# Nanobody substitutions against a bdelloid glutaredoxin domain

Target, a glutaredoxin domain-containing protein from Bdelloidea: MSGSTKNFVNNKVSARRIMVFGKSKDPDSHQVKQILEQYLLPKDSYEWIDIETRQDCKQMENYFRTLCFTDRRQTPYIFIDQLYFGSLFELNLSHKDGSLKNVLLK

Starting nanobody: DVQLVESGGGLVQAGGSLRLSCAASGFTFSDYIMYWGRQAPGKGREWVSGITRSGDFAAYASSVKGRFTISRDNAKNTLYLQMNNLKPEDTALYYCVKNRYRGGALGYSLPGYAYWGQGTQVTVSS

Predicted structure:
Amino acid sequence: MSGSTKNFVNNKVSARRIMVFGKSKDPDSHQVKQILEQYLLPKDSYEWIDIETRQDCKQMENYFRTLCFTDRRQTPYIFIDQLYFGSLFELNLSHKDGSLKNVLLK
Amino acid sequence: DVQLVESGGGLVQAGGSLRLSCAASGFTFSDYIMYWGRQAPGKGREWVSGITRSGDFAAYASSVKGRFTISRDNAKNTLYLQMNNLKPEDTALYYCVKNRYRGGALGYSLPGYAYWGQGTQVTVSS
Repeated sequence: MSGSTKNFVNNKVSARRIMVFGKSKDPDSHQVKQILEQYLLPKDSYEWIDIETRQDCKQMENYFRTLCFTDRRQTPYIFIDQLYFGSLFELNLSHKDGSLKNVLLK
Repeated sequence: DVQLVESGGGLVQAGGSLRLSCAASGFTFSDYIMYWGRQAPGKGREWVSGITRSGDFAAYASSVKGRFTISRDNAKNTLYLQMNNLKPEDTALYYCVKNRYRGGALGYSLPGYAYWGQGTQVTVSS
């Protein structure tokens, strides 16, 4: 895993309160994008990055694996306040619970 | 002190059923989204199911959907997992999981963001 890939991820995660790494051909990534759009997030607090066609995509996913607690990780990778939040499973459950707005709109 | 005590695991033949329970104490149970996680031999941990605070919505991993049912009894501070039509692939240590934060799942990459119980072993023989 190259130092430039790790630095890129860390810089992005630090630059936006809500940082999502997804793949445009991934249905779960699309669904997460649709959920987040419902919250009308401040334009400077949220960023979506498509990693699918990146040369370092595999390296980037390997780095994400070190930040998550499970081996069955797949896009999207959602970071909130510089911490790994989860993927579709966690986001949708919090969304359906009604608690996601408290997480997103602090 | 947060305590999560799982029970109900055991040895069962493929096609059989088990009901897992998790007794929770040391926090206001009804304020938290709750989860079941599992770890199969030689594998990492994975989410199995999660349930909203009220119990009105439940999510499942695709591998267990239609076979497993999560539920909660907020009056008894207890989380349940009904497991039907068990397969050898379901063999794992099953954990009751509490998020550290009320209402949300945050910070799984650092110690202290989630509380996992001791686990209860489920072994499904072919």

The site centers on a helical stretch of the target, with Phe89 and Leu93 as hydrophobic features and Glu90, Lys96 and Asp97 as charged ones. Beside it runs a strand carrying Leu83 and Phe85. The nanobody's CDR1, CDR2 and framework Trp47 meet the helical stretch, while CDR3 reaches across to the strand. Residues are numbered sequentially along each chain, without an antibody numbering scheme.

All structures and binding effects here are computed, and none is measured. Each variant is compared with the reference, the best design up to that point.

## The CDR loops along the helical stretch

The first variant combines I33W in CDR1 with G103N, G104N and Y108G in CDR3, and computed binding goes down sharply. In the reference, nanobody Ile33 lies against target Leu93, Ser94 and Asp97. The Gly103 backbone hydrogen-bonds to target Ser99, Gly104 is at the margin, and Tyr108 rests on target Phe85. The variant has no reliable docked position, and the four substitutions cannot be judged separately.

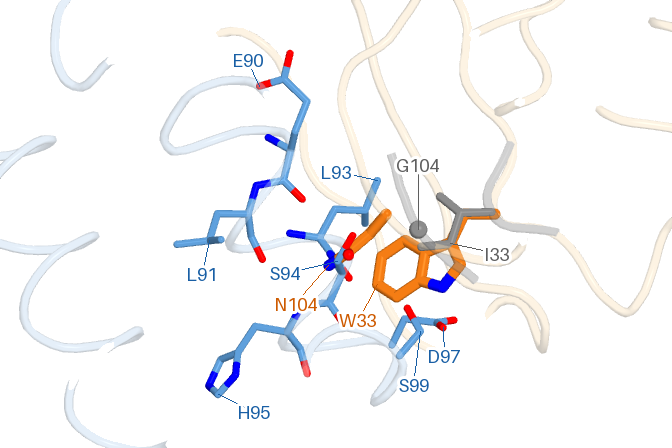
I33W and G104N on the earlier pose near target Leu93, Ser94, Asp97 and Ser99, with old side chains gray, new ones orange and target residues blue. Each close-up shows one of several predicted models, with close polar atoms joined by dashes; the text goes by what most predictions agree on, which may be fewer bonds.

F57M with L110P is predicted to be very harmful. Nanobody Phe57 covers target Leu93 and Lys96 from CDR2, while Leu110 only grazes target Leu83. Methionine gives up a flat aromatic surface and proline restricts the CDR3 backbone. Either could explain why the model finds no convincing placement.

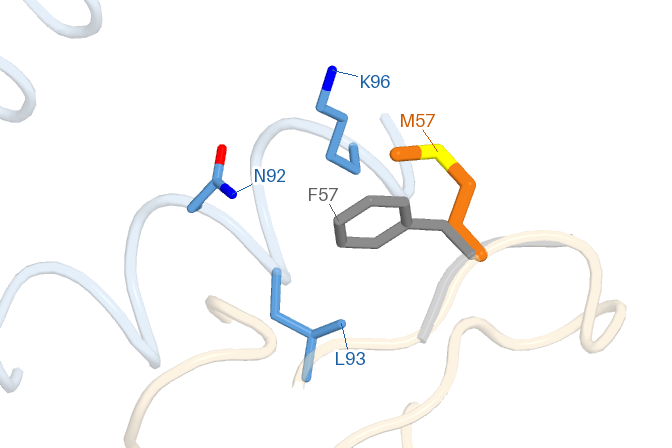
F57M on the earlier pose, with target Asn92, Leu93 and Lys96.

With R53D alone, the nanobody is far less likely to bind, by the model. Its Arg53 holds target Asp97 through a salt bridge, packing and a backbone hydrogen bond. Aspartate would put a negative charge opposite another, a likely reason that no dependable complex emerges.

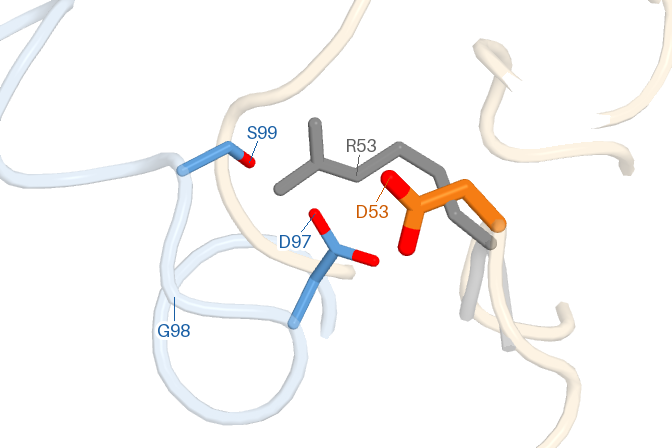
R53D on the earlier pose, with target Asp97, Gly98 and Ser99.

## CDR3 beside the strand

Y108N with S109K is predicted to be harmless, with no real gain. Nanobody position 108 trades contact with target Phe85 for Leu83, and Lys109 reaches target Leu67 where serine only brushed Cys68 and Tyr84. Nanobody Ala105 takes up contact with target Phe85, while Trp47 stops packing on target Glu90. The exchanges appear to balance, suggesting that the ring of Tyr108 is dispensable.

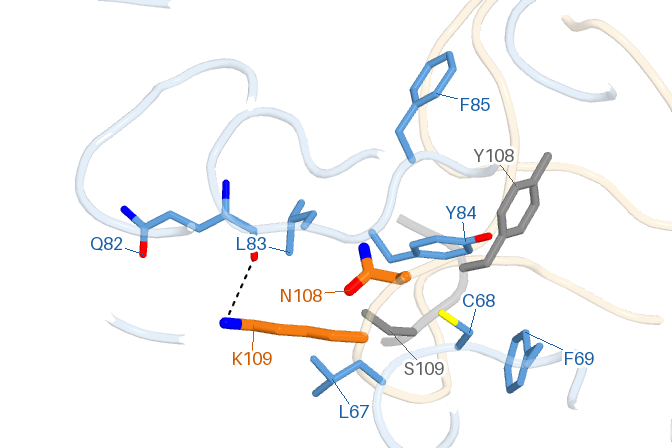
Y108N and S109K, with target Leu67, Cys68, Leu83, Tyr84 and Phe85.

A105G leaves computed binding about level. Alanine and glycine at this CDR3 position both skim target Phe85 and Ser94, so the lost methyl group probably contributes little.

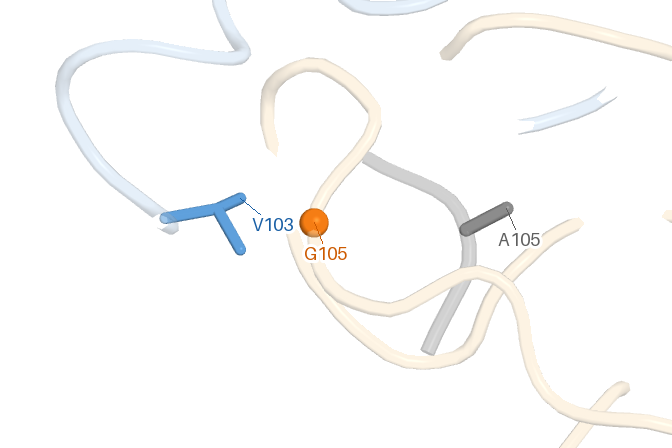
A105G near target Val103, with the old binder laid onto the new pose.

S109G is also predicted to be harmless. The serine's faint contacts with target Cys68 and Tyr84 disappear, and glycine makes no lasting ones. In this reference, the position seems to do little. Ser109 stays.

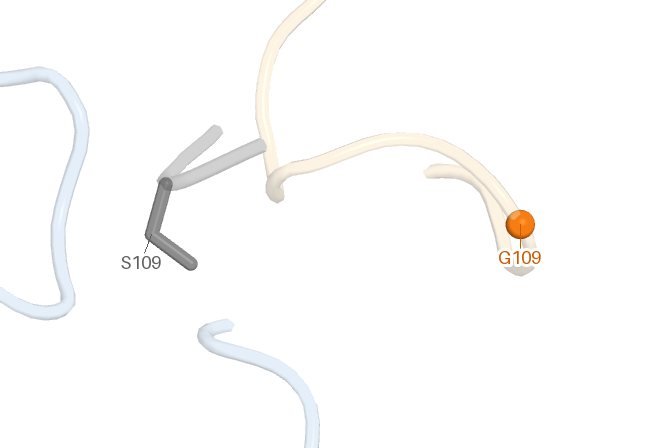
S109G, with no target residue close enough to be drawn.

## CDR1 and CDR2 around target Leu93

Computed binding goes down with A59I. Nanobody Ala59 sits against target Phe89, and isoleucine keeps that contact while adding Leu93. The contacts do not explain the decline, though a side chain that branches close to the backbone may fit awkwardly here.

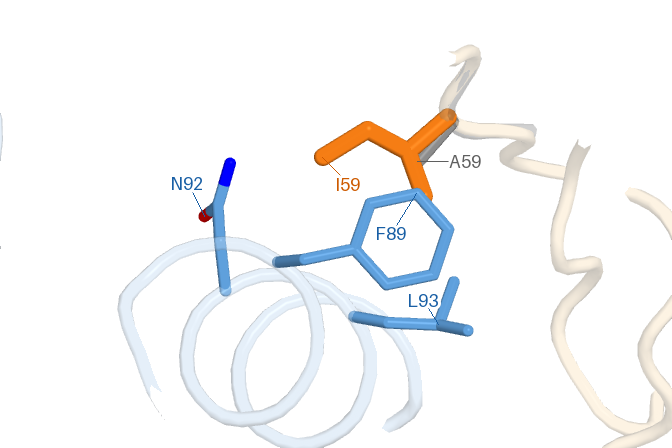
A59I, with target Phe89, Asn92 and Leu93.

The CDR2 pair G50M and T52P is predicted to be strongly harmful. Nanobody Gly50 lies just within reach of target Phe89 and Leu93, and Thr52 rests against target Asp97. The variant does not dock with any confidence. Methionine may crowd the helix, or proline may distort the loop that presents Arg53.

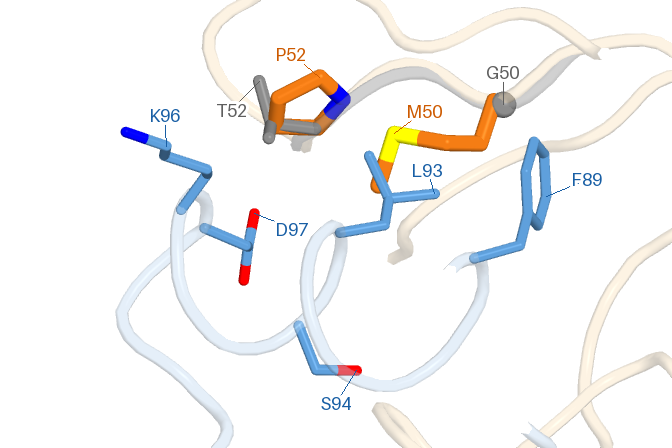
G50M and T52P on the earlier pose, with target Phe89, Leu93 and Asp97.

I33Y makes the nanobody much less likely to bind, by the model, and again leaves no trustworthy pose. This single substitution replaces the isoleucine nestled against target Leu93, Ser94 and Asp97. Together with the earlier variant containing I33W, it suggests that the space is too tight for an aromatic ring.

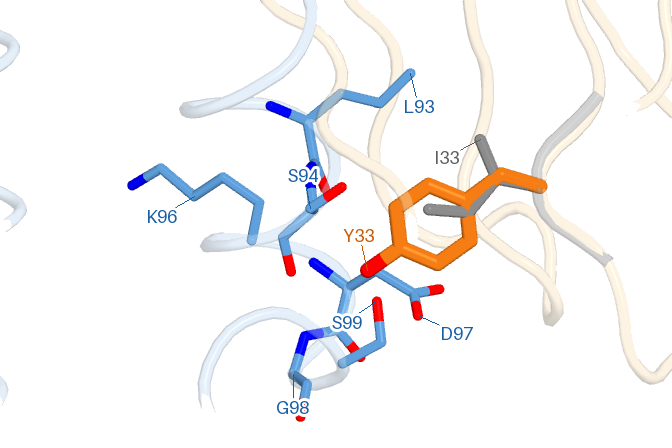
I33Y on the earlier pose, with target Leu93, Ser94 and Asp97.

## CDR3 across the strand and neighboring loop

Y108D is predicted to be helpful and becomes the reference. The tyrosine's contact with target Phe85 goes, and the aspartate finds no stable partner, while framework Trp47 gains contact with target Thr70. Direct contacts at position 108 do not account for the gain. One possibility is that the substitution lets CDR3 settle differently.

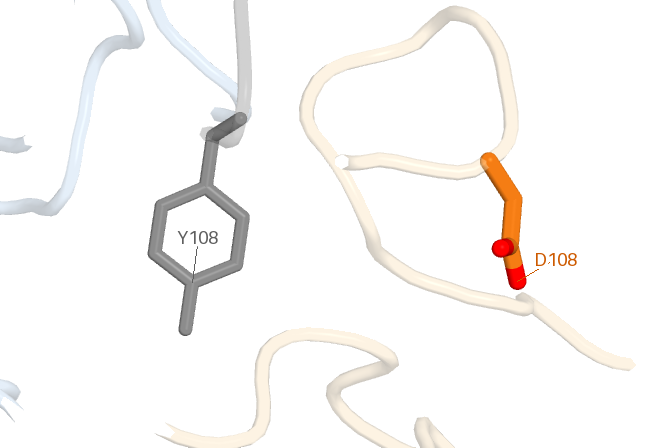
Y108D, with no target residue close enough to be drawn.

With R100K and G107Y together, computed binding goes up, and both are carried forward. Nanobody position 100 has no persistent target contact before or after. Position 107 goes from having none to placing a ring against target Ile80, Leu83, Phe85 and Val103. Covering this hydrophobic patch is the likelier source of the gain, although neither substitution is tested alone.

Elsewhere, nanobody Arg45 gains contact with target Phe69 as Trp47 loses it. Nanobody Ala59 reaches target Leu93, and Arg53 adds a hydrogen bond to the backbone of target Asp97.

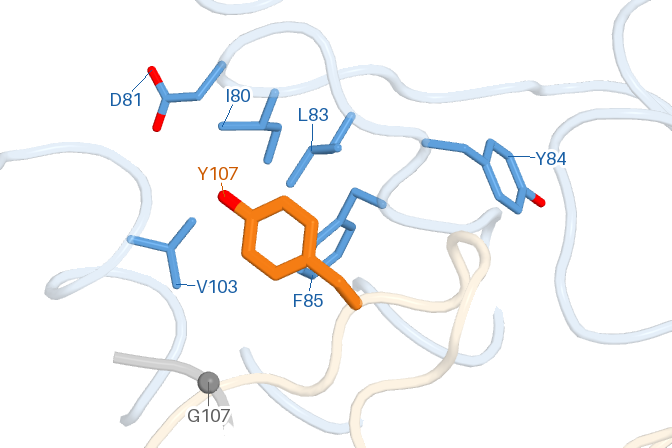
G107Y, with target Ile80, Leu83, Phe85 and Val103.

S109I sends computed binding steeply down. In the current reference, nanobody Ser109 lies against target Tyr84, and their backbones share a hydrogen bond. Isoleucine instead contacts target Phe69 and Thr70, as does nanobody Pro111 with Phe69. Nanobody Asp108 loses its backbone bond to target Phe69, and the Trp47 contact with target Thr70 and Ala59 contact with target Leu93 also go. Position 109 accepted lysine and glycine when loosely engaged, but now the larger side chain appears to disrupt a backbone pairing.

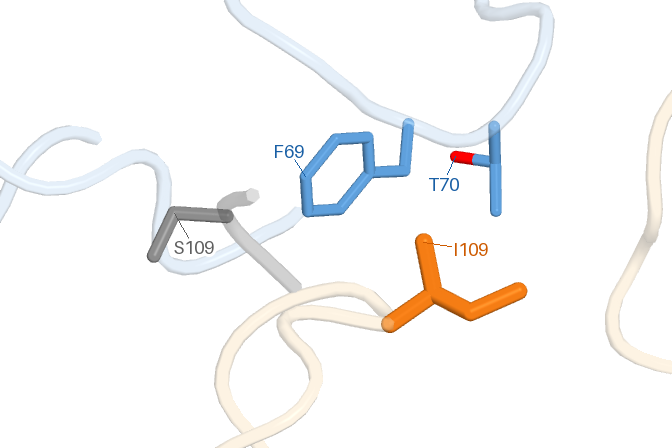
S109I, with target Phe69 and Thr70.

A59G with Y107A is predicted to be very harmful. Gly59 hardly reaches target Phe89 and Leu93, and Ala107 leaves the hydrophobic patch altogether. Nanobody Arg45 loses target Phe69, while Arg53 and Asp108 lose hydrogen bonds to the backbones of target Asp97 and Thr70, respectively. Both substitutions remove nonpolar surface, and the missing ring plausibly costs more.

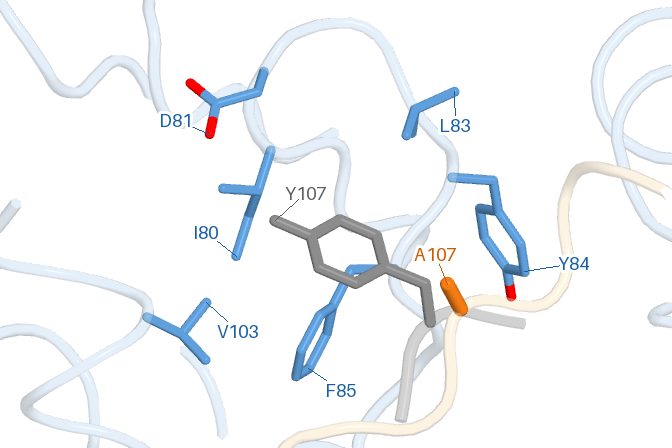
Y107A, with target Ile80, Leu83, Phe85 and Val103.

## The helix and strand faces together

The variant carrying A59M, A105P, L106I and L110A is more likely to bind, by the model, and becomes the reference. Met59 retains target Phe89 and Leu93 and adds Asn92. Its flexible, unbranched chain may follow the helix better than isoleucine does. Pro105 extends its position's contact from target Phe85 to Ser94 and Val103, and may also stiffen CDR3.

Ile106 remains as peripheral to target Phe85 and Glu90 as leucine was, and Ala110 gives up most of the packing against target Leu67, Cys68 and Phe69. Nanobody Asp108 gains a salt bridge with target Arg72, while Phe57 loses target Leu93. The improvement belongs to the four substitutions as a group.

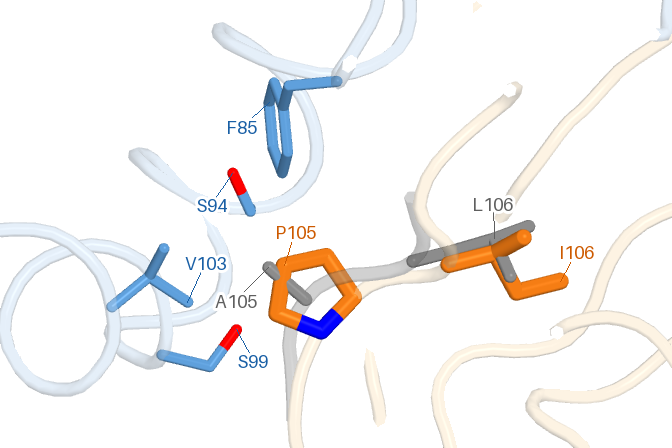
A105P and L106I, with target Phe85, Ser94, Ser99 and Val103.

Y107F is predicted to be harmless but no better, so tyrosine stays. Phenylalanine touches the same target residues, Ile80, Leu83, Phe85 and Val103. This suggests that the ring does the work and the hydroxyl adds little.

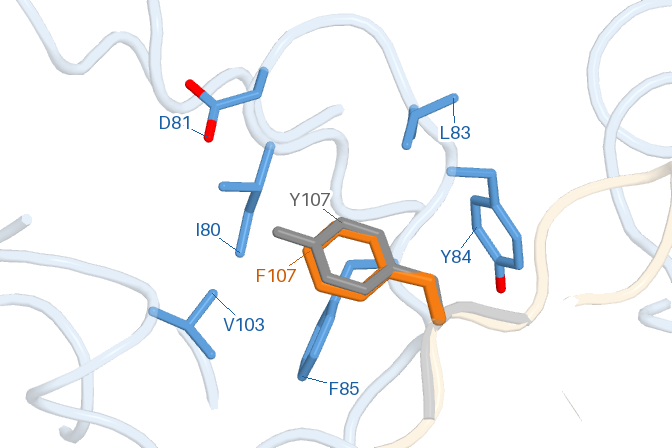
Y107F, with target Ile80, Leu83, Phe85 and Val103.

Computed binding goes down a long way with Y107G and S109D. Neither new residue keeps a stable contact, so the hydrophobic patch and the backbone bond to target Tyr84 are lost together. The nanobody shifts, its Phe57 moving from target Asn92 to Leu93. Its Arg45 and Arg53 also lose hydrogen bonds to the backbones of target Asp71 and Asp97, respectively. CDR3 may therefore help position the whole interface.

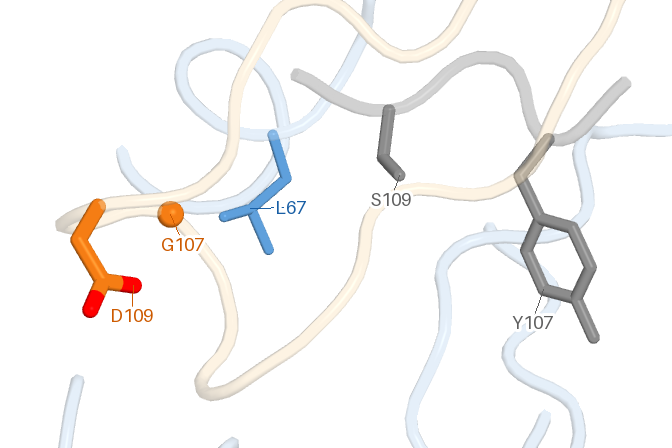
Y107G and S109D near target Leu67, with the old binder laid onto the new pose.

Combining I33M, P105T, S109R and Y113G is predicted to be severely harmful. Met33 keeps target Leu93 and Asp97 and adds Ser94, but Thr105 retains only a glancing contact with target Val103. Arg109 leaves target Tyr84 for Cys68, and Gly113 loses the tyrosine's contact with target Leu83.

Nanobody Gly103 regains its bond to target Ser99, while Phe57, Tyr107 and Asp108 lose contacts with target Asn92, Val103 and Phe69, respectively. A loosened CDR3 is a reasonable explanation, though no single substitution can be blamed.

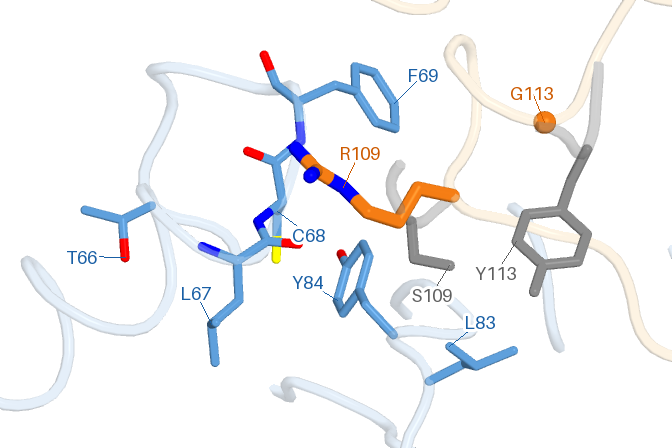
S109R and Y113G, with target Cys68, Phe69, Leu83 and Tyr84.

## The assembled interface

The best design carries A59M, R100K, A105P, L106I, G107Y, Y108D and L110A. By the model, it is far more likely to bind than the starting nanobody, and its interface is predicted with confidence.

Final nanobody: DVQLVESGGGLVQAGGSLRLSCAASGFTFSDYIMYWGRQAPGKGREWVSGITRSGDFAMYASSVKGRFTISRDNAKNTLYLQMNNLKPEDTALYYCVKNKYRGGPIYDSAPGYAYWGQGTQVTVSS

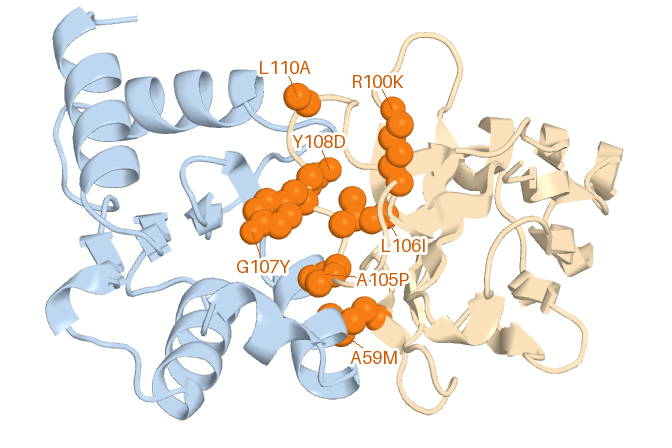
The final complex, with the target pale blue, the nanobody pale orange and side chains that differ from the start as orange spheres.

On the helical face, the predictions favor close nonpolar packing around target Phe89 and Leu93, supplied by nanobody Ile33, Tyr35, Trp47 and Met59, with Phe57 alongside on target Asn92 and Lys96. They also favor a positive side chain at nanobody position 53, opposite target Asp97.

On the strand, they favor an aromatic ring at nanobody position 107, either tyrosine or phenylalanine, over target Ile80, Leu83, Phe85 and Val103, with Pro105 and Tyr113 bordering the patch. A small serine at 109 suits the backbone pairing with target Tyr84. Nanobody Asp108 makes backbone bonds to target Phe69 and Phe85, hydrogen bonds to Thr70 and a salt bridge to Arg72, despite the like charge of target Glu90 nearby. Framework Arg45 and Trp116 cover target Phe69.

The predictions argue against an aromatic ring at nanobody position 33, a negative charge at 53 and isoleucine at 59. Once CDR3 is seated along the strand, they also disfavor removing the ring at 107 or enlarging the side chain at 109.